A protein surface crowded with carboxylates is awkward to bind: its charged groups are comfortable in water, and a partner that covers them must make up for the water it displaces. The site considered here, on glycine cleavage system H protein, mixes such acids with valines, a tyrosine and exposed backbone. The binder is an antibody Fv.

Target sequence: MNHPSELKYATTHEWVRIEGDLIVTGISDHAQDALGDLVYVEVPEVGSHMTAGTQAGVVESVKTASDIHAPVSGTVVEVNTALEDDPDFINDEPYGKGWIYKMKPDNIADVDQLLSNTDYEAGL

Starting design: VH: QVQLVQSGAEVKKPGASVKVSCKAFGYTFTNYGIHWVRQAPGQGLEWVGWIIPKKGTTRYAQKFQGRVTMTRDTSISTAYMELSRLRSDDTAVYYCARGLHKWLQPVAAYWGQGTMVTVSS VL: DIQMTQSPSSVSASVGDRVTIACQASQSIRNYLNWYQQRPGKAPQLLIYKASTLASGVPSRFSGSGSGTDFTLTINSLQPEDFATYYCQQTLDTPFTFGGGTKLEIK

Structure prediction before any mutation:
């Protein structure tokens, strides 16, 4: 399992990368491995506001469906439209092409309260 | 118009194998999942498994694991289900069904006509 | 596996009646529930998906409700063509299990 140390993680298995005043989020290598091959991703609507911990989308695999949660409160500014045809980018490159959406956080400092990679892995 | 046309009825002896085909018409075959569902005479519906034709990825109900193989041939838009080591309690109508949309693949919206498989000595 | 329990197993009703059919999951399936109609000798037909959304072409006398573990199919003002067997199915986790069916009979 690969959980890069430069990212932050939620207990619900979302990862967060800071890019300027935005964050990029997806699901961890652990989460994609547990789900198996993805067949569909429901991305959030651009412009919608999310409250931390609430449902932002859905991933569906050949085995099961699972909710994607907002890691912090904020407003969705971009979604990965490539996942419409290629949801398996999440399996192949969970931290690269498998990014799911970008958000402008209400408060960027909220990212500091998320888990480090070591704390995330300890709870697996 | 979406249509799934299945192969004809089969009579098999215990221990044999059967391969049922499901030919798809009226849509892009690789964009939608194919479910296999069976129904023993006078009984309810039982999910056997499904295949995602784009990659050929499969998932089977545990009770069939090791005896069922689902495949497809994308060049002729056809899905297959093979069930081996047949028993009398495998006697059923076997249906294929397509998902509703790319995003609602578990929702079986379009059904084939069914294939009766009878297993008797 | 998620178990799906339908009740009743059969019901007798008259044209014009309201009928409800219940489906209970052994664990929460949120709204990942479908309803199917099967007439004798025919393949099943999708009626409702995501607990409450009518499939294309399904008459408005059919409705679905519920979430979590408890779901209901309601048929208002029964018509002669509604006498069939009805199945629920969960689609949260594989195997995508069906309920045992409810046979709706005339009178």
């Amino acid at each position: 399992m690969n959980h890069p140390s430069e990212l932050k993680y939620a207990t619900t298995h979302e990862w967060v990368r800071i890019e300027g005043d935005l964050i990029v989020t997806g699901i961890s290598d652990h989460a994609q491995d547990a789900l198996g091959d993805l067949v569909y991703v429901e991305v959030p609507e651009v412009g919608s506001h999310m409250t931390a911990g609430t449902q932002a989308g859905v991933v569906e695999s050949v085995k099961t469906a699972s909710d994607i949660h907002a890691p912090v409160s904020g407003t969705v500014v971009e979604v990965n439209t490539a996942l419409e045809d290629d949801p398996d980018f999440i399996n192949d490159e969970p931290y690269g092409k498998g990014w799911i959406y970008k958000m402008k956080p209400d408060n960027i400092a909220d990212v500091d309260q998320l888990l480090s990679n070591t704390d995330y892995e300890a709870g697996l | 118009q979406v249509q799934l046309v299945q192969s004809g009825a089969e009579v098999k002896k215990p221990g044999a194998s059967v391969k049922v085909s499901c030919k798809a018409f009226g849509y892009t075959f690789t964009n939608y999942g194919i479910h296999w569902v069976r129904q023993a005479p006078g009984q309810g519906l039982e999910w056997v498994g499904w295949i995602i034709p784009k990659k050929g990825t499969t998932r089977y109900a545990q009770k069939f694991q090791g005896r069922v193989t689902m495949t497809r041939d994308t060049s002729i838009s056809t899905a297959y289900m093979e069930l081996s080591r047949l028993r009398s309690d495998d006697t059923a109508v076997y249906y294929c069904a397509r998902g509703l949309h790319k995003w609602l693949q578990p929702v079986a919206a379009y059904w084939g006509q069914g294939t009766m498989v009878t297993v008797s000595s | 596996d998620i178990q799906m329990t339908q009740s009743p197993s059969s019901v007798s009703a008259s044209v014009g009646d309201r009928v409800t059919i219940a489906c209970q999951a052994s664990q929460s399936i949120r709204n990942y529930l479908n309803w199917y109609q099967q007439r004798p000798g025919k393949a099943p037909q999708l009626l409702i998906y995501k607990a409450s959304t009518l499939a294309s072409g399904v008459p408005s006398r059919f409705s679905g409700s519920g979430s979590g573990t408890d779901f209901t199919l309601t048929i208002n003002s029964l018509q002669p063509e509604d006498f069939a067997t009805y199945y629920c199915q969960q689609t949260l986790d594989t195997p995508f299990t069906f309920g045992g069916g409810t046979k709706l009979e005339i009178k």

All structures and changes in binding described here come from a computational model, not from measurement. Binder residues carry H: or L: for the heavy or light chain, and target residues have no prefix. Numbering is sequential along each chain. Each variant is made from, and compared with, the reference, meaning the best design so far.

After H:K54F/L:L92M, the binder is predicted to hold the target more loosely than the starting reference does. H:Lys54, in CDR-H2, forms a salt bridge with Asp86 that phenylalanine cannot make. L:Leu92, in CDR-L3, rests on Ala65 and hydrogen bonds through its backbone to Thr64 and Ala65. Methionine could in principle keep those bonds, making the lost charge the likelier cause, but the variant has no reliable modelled pose and neither edit is tested alone.

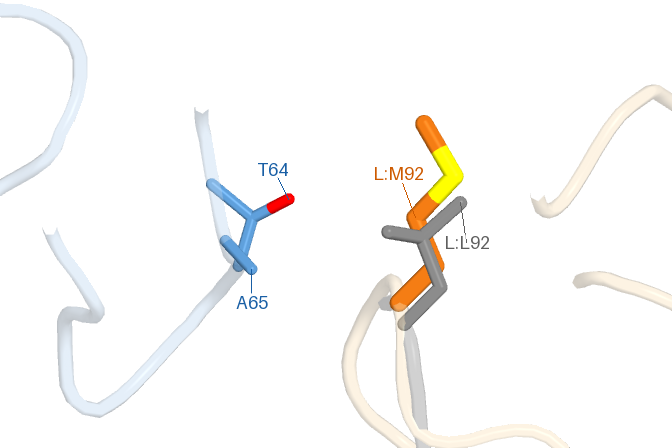
L:L92M beside Thr64 and Ala65, with the old side chain gray, the new one orange and target residues blue. Throughout, dashed lines are the polar contacts of just the one model drawn; the description keeps to bonds found in a majority of the models.

When H:R59Y/L:R30F is introduced, predicted binding declines. H:Arg59, in CDR-H2, lies against the similarly charged Lys63, while L:Arg30, in CDR-L1, pairs with Asp67. The edits thus remove a possible repulsion and a salt bridge together. Losing the bridge may outweigh any relief, although the new complex is too uncertain to tell.

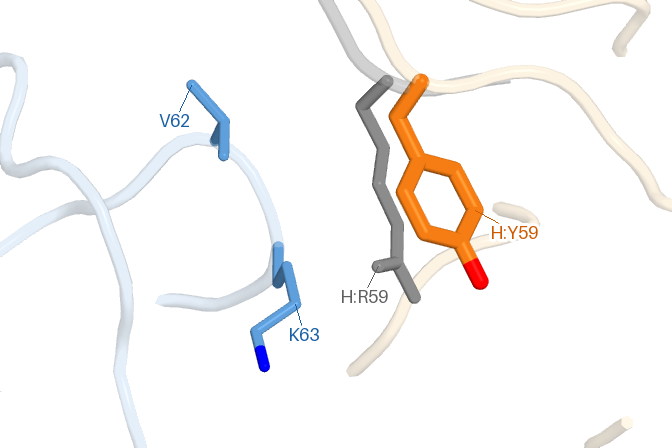
H:R59Y with Val62 and Lys63 of the target.

The computed outcome of H:W50M is a loss of binding. This CDR-H2 tryptophan covers Val62 and hydrogen bonds to its backbone. The model cannot place the variant with confidence, but methionine has neither the broad ring nor its NH donor, which suggests that being hydrophobic is not enough here.

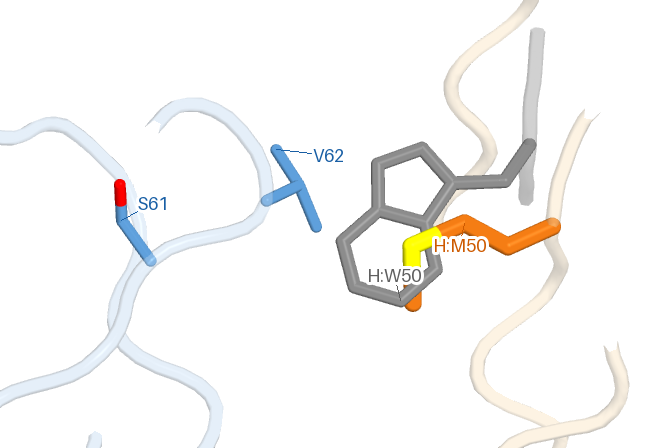
H:W50M near Ser61 and Val62.

With H:Q105I, the binder is expected to grip less firmly than the reference. H:Gln105, in CDR-H3, only grazes Val39. Isoleucine might seem a natural partner for valine, yet no dependable pose emerges. Its branching close to the backbone, or the loss of the polar amide, may suit this loop poorly.

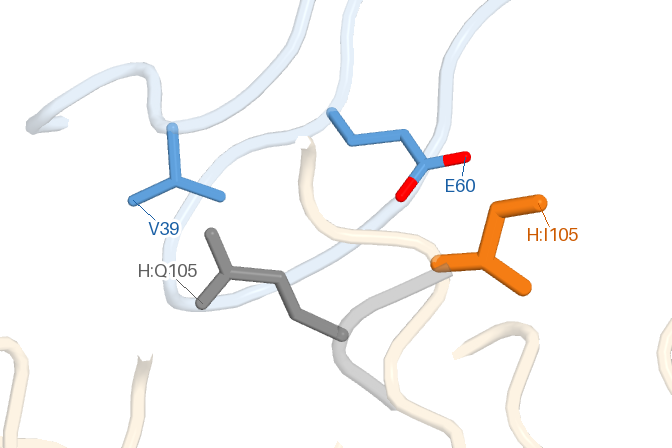
H:Q105I alongside Val39 and Glu60.

When L:F96L enters the reference, modelled binding falls. L:Phe96, in CDR-L3, has no persistent contact with the target, and the variant's placement is unresolved, so contacts do not explain the result. An aromatic ring here may support the neighbouring loops.

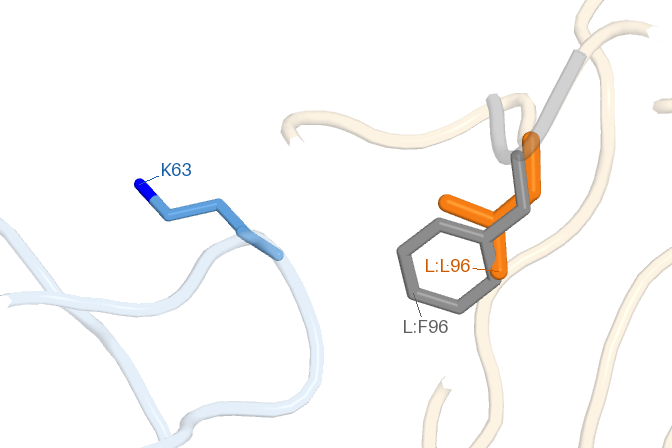
L:F96L with the target's Lys63.

The predicted result of H:T57Y/H:W103I is weaker binding. H:Thr57, in CDR-H2, fits against Asp37 and Val62 and hydrogen bonds to the aspartate, while H:Trp103, in CDR-H3, leans on Tyr40. Tyrosine could crowd the first site and isoleucine could fall short at the second. With both changed and no trustworthy structure, neither can be singled out.

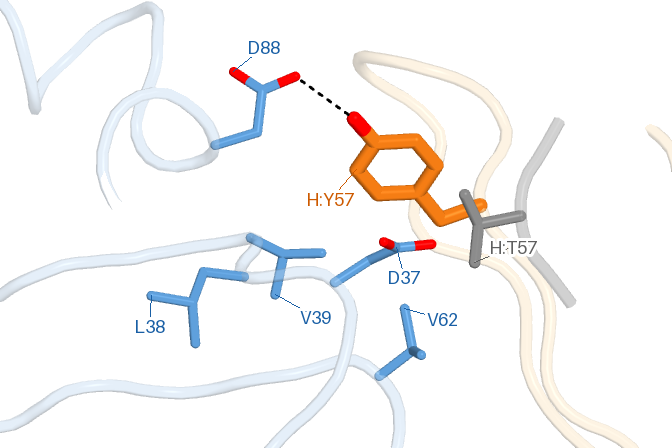
H:T57Y among Asp37, Leu38, Val39, Val62 and Asp88.

After H:H101G/H:Q105N, the modelled hold on the target is looser than the reference's. Neither CDR-H3 residue does much directly: H:His101 has no steady partner, and H:Gln105 just brushes Val39. The variant's contacts cannot be read reliably. Glycine adds backbone freedom and asparagine shortens the amide's reach, so a disturbed loop is one possibility.

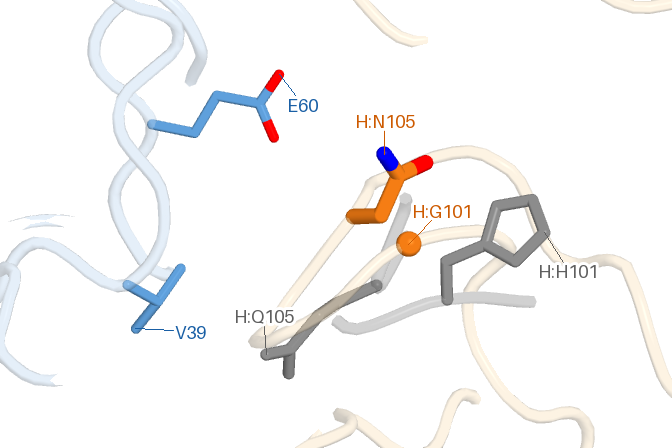
H:H101G/H:Q105N with Val39 and Glu60.

When H:K55Y is introduced, computed binding declines. In CDR-H2, H:Lys55 lies along Asp88 and forms a salt bridge with it. Tyrosine can donate a hydrogen bond but cannot balance the charge. Although the new pose is uncertain, this single edit suggests that the acidic helix favors a cation opposite it.

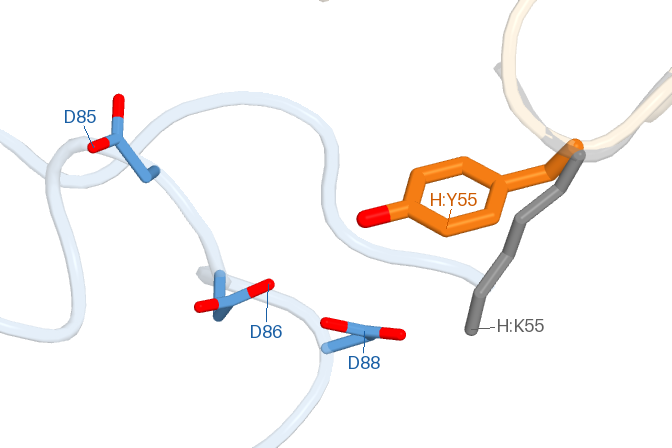
H:K55Y laid onto the earlier design's pose, near Asp85, Asp86 and Asp88.

The outcome of H:W103K is a large predicted gain in binding, and this variant becomes the reference. Lysine packs against Tyr40, as tryptophan does, so the contact alone does not explain the gain. Plausibly, its methylene chain preserves the packing while its positive tip complements the acidic surface, something the earlier isoleucine could not offer. No salt bridge from this lysine appears, however.

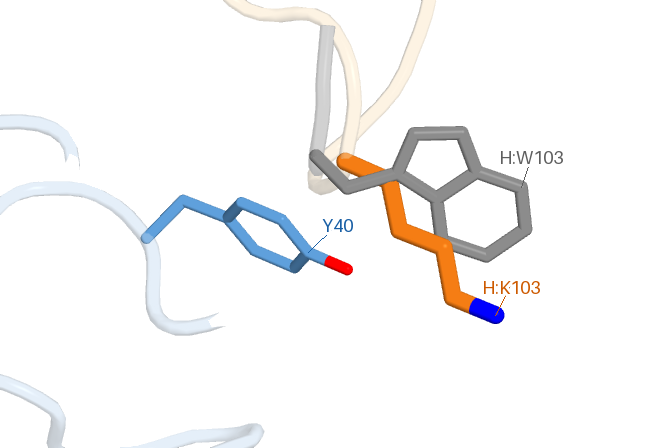
H:W103K beside Tyr40.

After H:G99A/H:L100A, the binder is predicted to hold on more tightly, and both edits are carried forward. Neither CDR-H3 position touches the target consistently, before or after, but H:Gln105 now settles against Val39. Alanine restricts the backbone more than glycine and takes less room than leucine, so the pair may position the loop better. Their separate contributions are unknown.

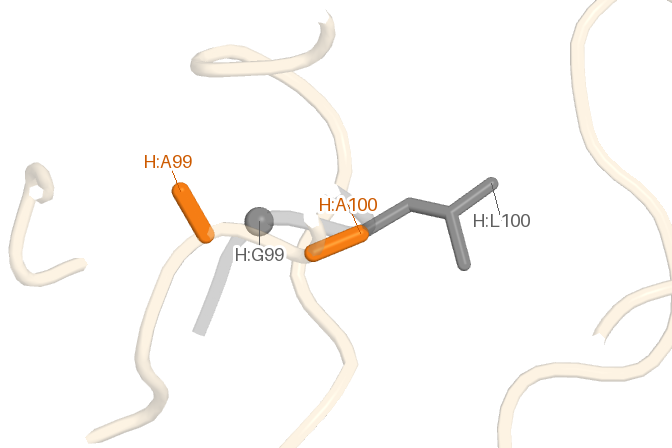
H:G99A/H:L100A, with no target residue close enough to draw.

When H:I52F is made in this new reference, predicted binding drops sharply. H:Ile52, in CDR-H2, sits against Val39 and Val62, and phenylalanine reaches the same residues. With the partners unchanged, shape is the likely problem: a larger, rigid ring may touch both valines while displacing the loop around it.

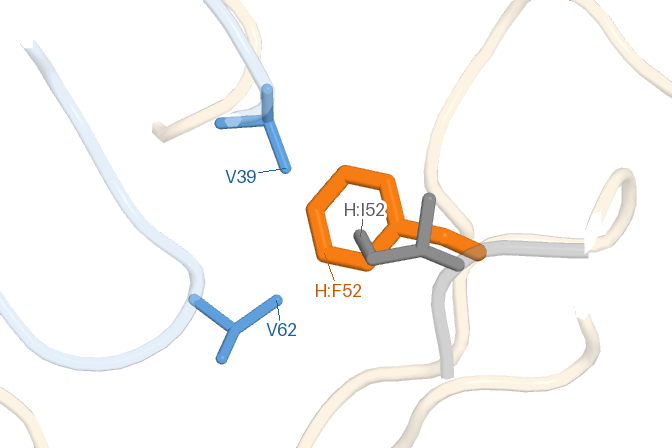
H:I52F with Val39 and Val62.

The outcome of L:D93Q is no real change in computed binding, so the reference keeps its aspartate. In CDR-L3, L:Asp93 hydrogen bonds to Thr64, whereas glutamine simply rests against it. Either that bond contributes little, or the new packing and the removal of a negative charge compensate for it.

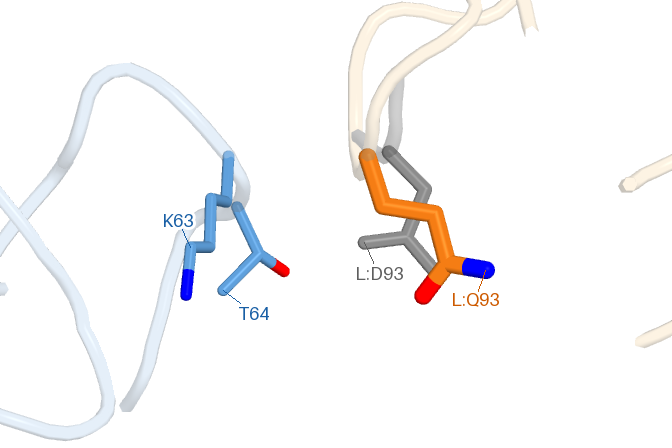
L:D93Q near Lys63 and Thr64.

After H:T57Q, the binder's expected grip is weaker than the reference's. Glutamine still touches Asp37 but lacks threonine's hydrogen bond to it and its contact with Val62. The neighbours change too: H:Ile52 leaves Val62 as H:Arg59 meets it, and H:Lys54 trades a salt bridge with Asp88 for a hydrogen bond to the Asp85 backbone. Threonine's short reach appears to suit this spot better than a long amide.

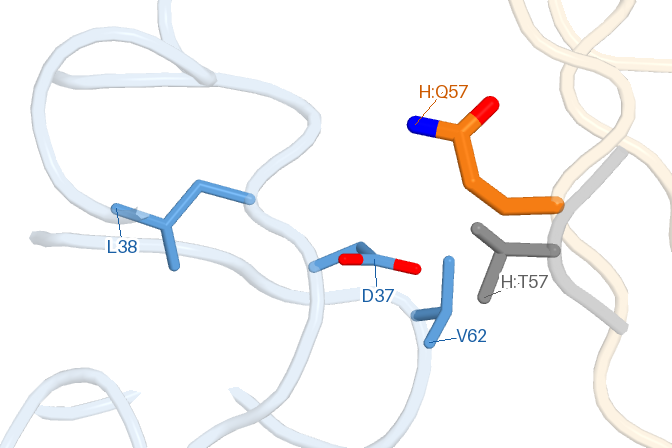
H:T57Q beside Asp37, Leu38 and Val62.

When H:I52D is introduced, modelled binding declines steeply, and no convincing pose remains. Aspartate would put a carboxylate where isoleucine meets Val39 and Val62, probably shedding water without gaining a polar partner, on a target already rich in acids. Together with the phenylalanine result, this points to a need for both nonpolar character and moderate size.

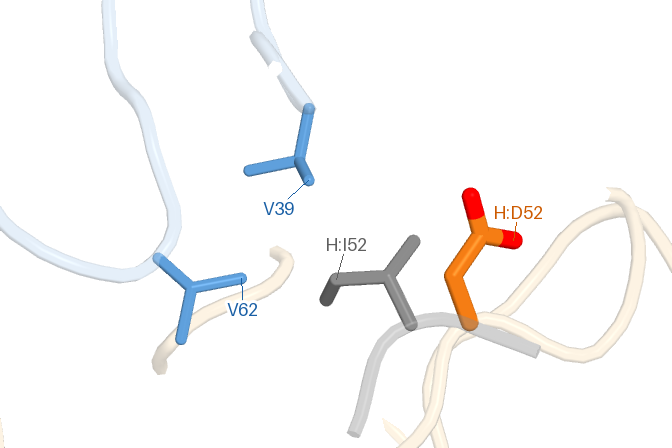
H:I52D with Val39 and Val62.

The outcome of H:P106F is a predicted gain in binding, and the edit joins the reference. The CDR-H3 proline hardly reaches Glu60, whereas phenylalanine spreads across Glu60, Thr64 and Ala65. Meanwhile, Val62 gains contact with H:Arg59 and loses it with H:Ile52. That exchange also occurs with H:T57Q, so the better explanation is probably the ring filling unused space, perhaps helped by release of proline's backbone constraint.

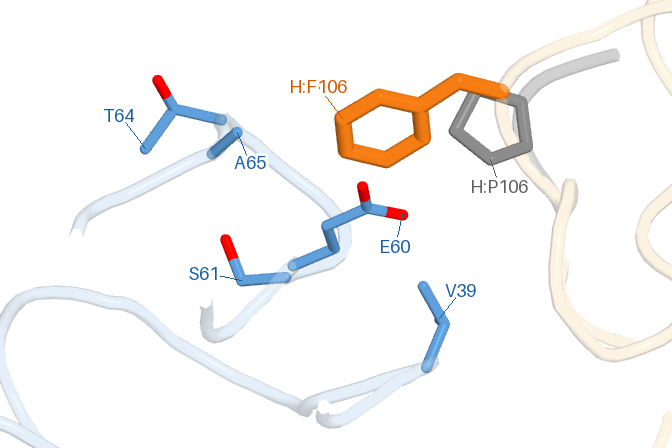
H:P106F among Val39, Glu60, Ser61, Thr64 and Ala65.

After H:Q105I/L:T94E, the binder is predicted to hold far more loosely than the reference. Isoleucine keeps the contact with Val39. In CDR-L3, glutamate retains threonine's packing and backbone-to-backbone bond with Lys63, but loses the further hydrogen bond to that residue's backbone. Elsewhere, H:Trp50 and H:Ile52 part from Val39, H:Lys54 loses its bridge to Asp86, and L:Phe96 meets Lys63. Replacing a hydroxyl donor with a carboxylate may be costly, but H:Q105I is unfavorable alone in the starting design, so both edits could contribute.

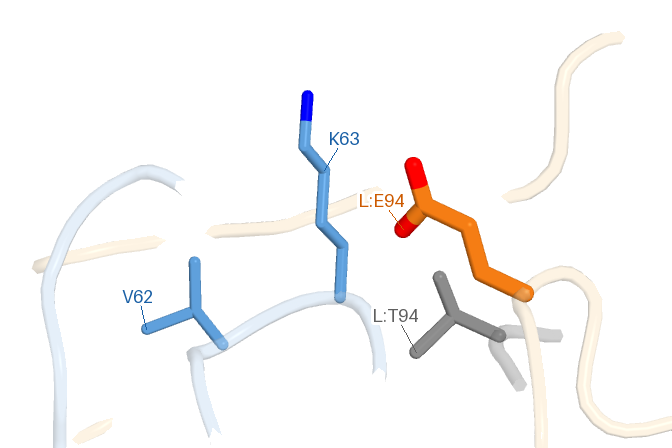
L:T94E beside Val62 and Lys63.

When H:F106Y is introduced, computed binding holds steady, and phenylalanine stays. Tyrosine covers Glu60, Thr64 and Ala65 as before and adds hydrogen bonds to the backbone of Ser61, Thr64 and Ala65. These may only repay the cost of taking its hydroxyl out of water, a reminder that extra contacts need not bring a net benefit.

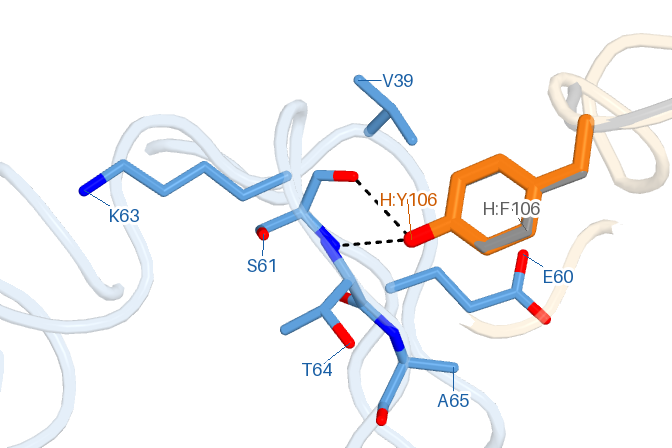
H:F106Y with target residues including Glu60, Ser61, Thr64 and Ala65.

The best design overall carries H:G99A/H:L100A/H:W103K/H:P106F, all in CDR-H3. Its interface is modelled with confidence, and it is predicted to bind far better than the start.

Final design: VH: QVQLVQSGAEVKKPGASVKVSCKAFGYTFTNYGIHWVRQAPGQGLEWVGWIIPKKGTTRYAQKFQGRVTMTRDTSISTAYMELSRLRSDDTAVYYCARAAHKKLQFVAAYWGQGTMVTVSS VL: DIQMTQSPSSVSASVGDRVTIACQASQSIRNYLNWYQQRPGKAPQLLIYKASTLASGVPSRFSGSGSGTDFTLTINSLQPEDFATYYCQQTLDTPFTFGGGTKLEIK

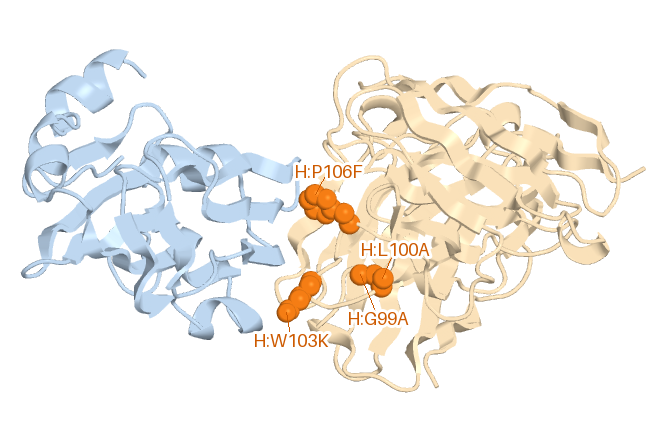
The final complex, with the target pale blue, the binder pale orange and side chains that differ from the start as orange spheres.

The predictions favor a binder that meets this target's acids with positive charge: H:Lys54 at Asp86 and Asp88, H:Lys55 at Asp88 and Asp92, H:Lys102 at Asp85 and L:Arg30 at Asp67. Of these, only H:Lys55 is tested alone. Around Val39 and Val62, they favor the ring and hydrogen bond donor of H:Trp50, the compact hydrocarbon of H:Ile52 and the short hydroxyl side chain of H:Thr57, which also engages Asp37.

In CDR-H3, the preferred residues are H:Lys103 against Tyr40, H:Gln105 against Val39, the paired H:Ala99 and H:Ala100, and an aromatic ring, H:Phe106 or H:Tyr106, over Glu60, Thr64 and Ala65. In the light chain, L:Leu92 and L:Thr94 supply hydrogen bonds along Lys63 to Ala65, while L:Asp93 tolerates glutamine. The predictions argue against replacing salt-bridging residues with aromatics, putting a large ring or an acid in place of H:Ile52, lengthening H:Thr57, or trimming H:Trp50 or L:Phe96, even though the latter makes no steady contact with the target.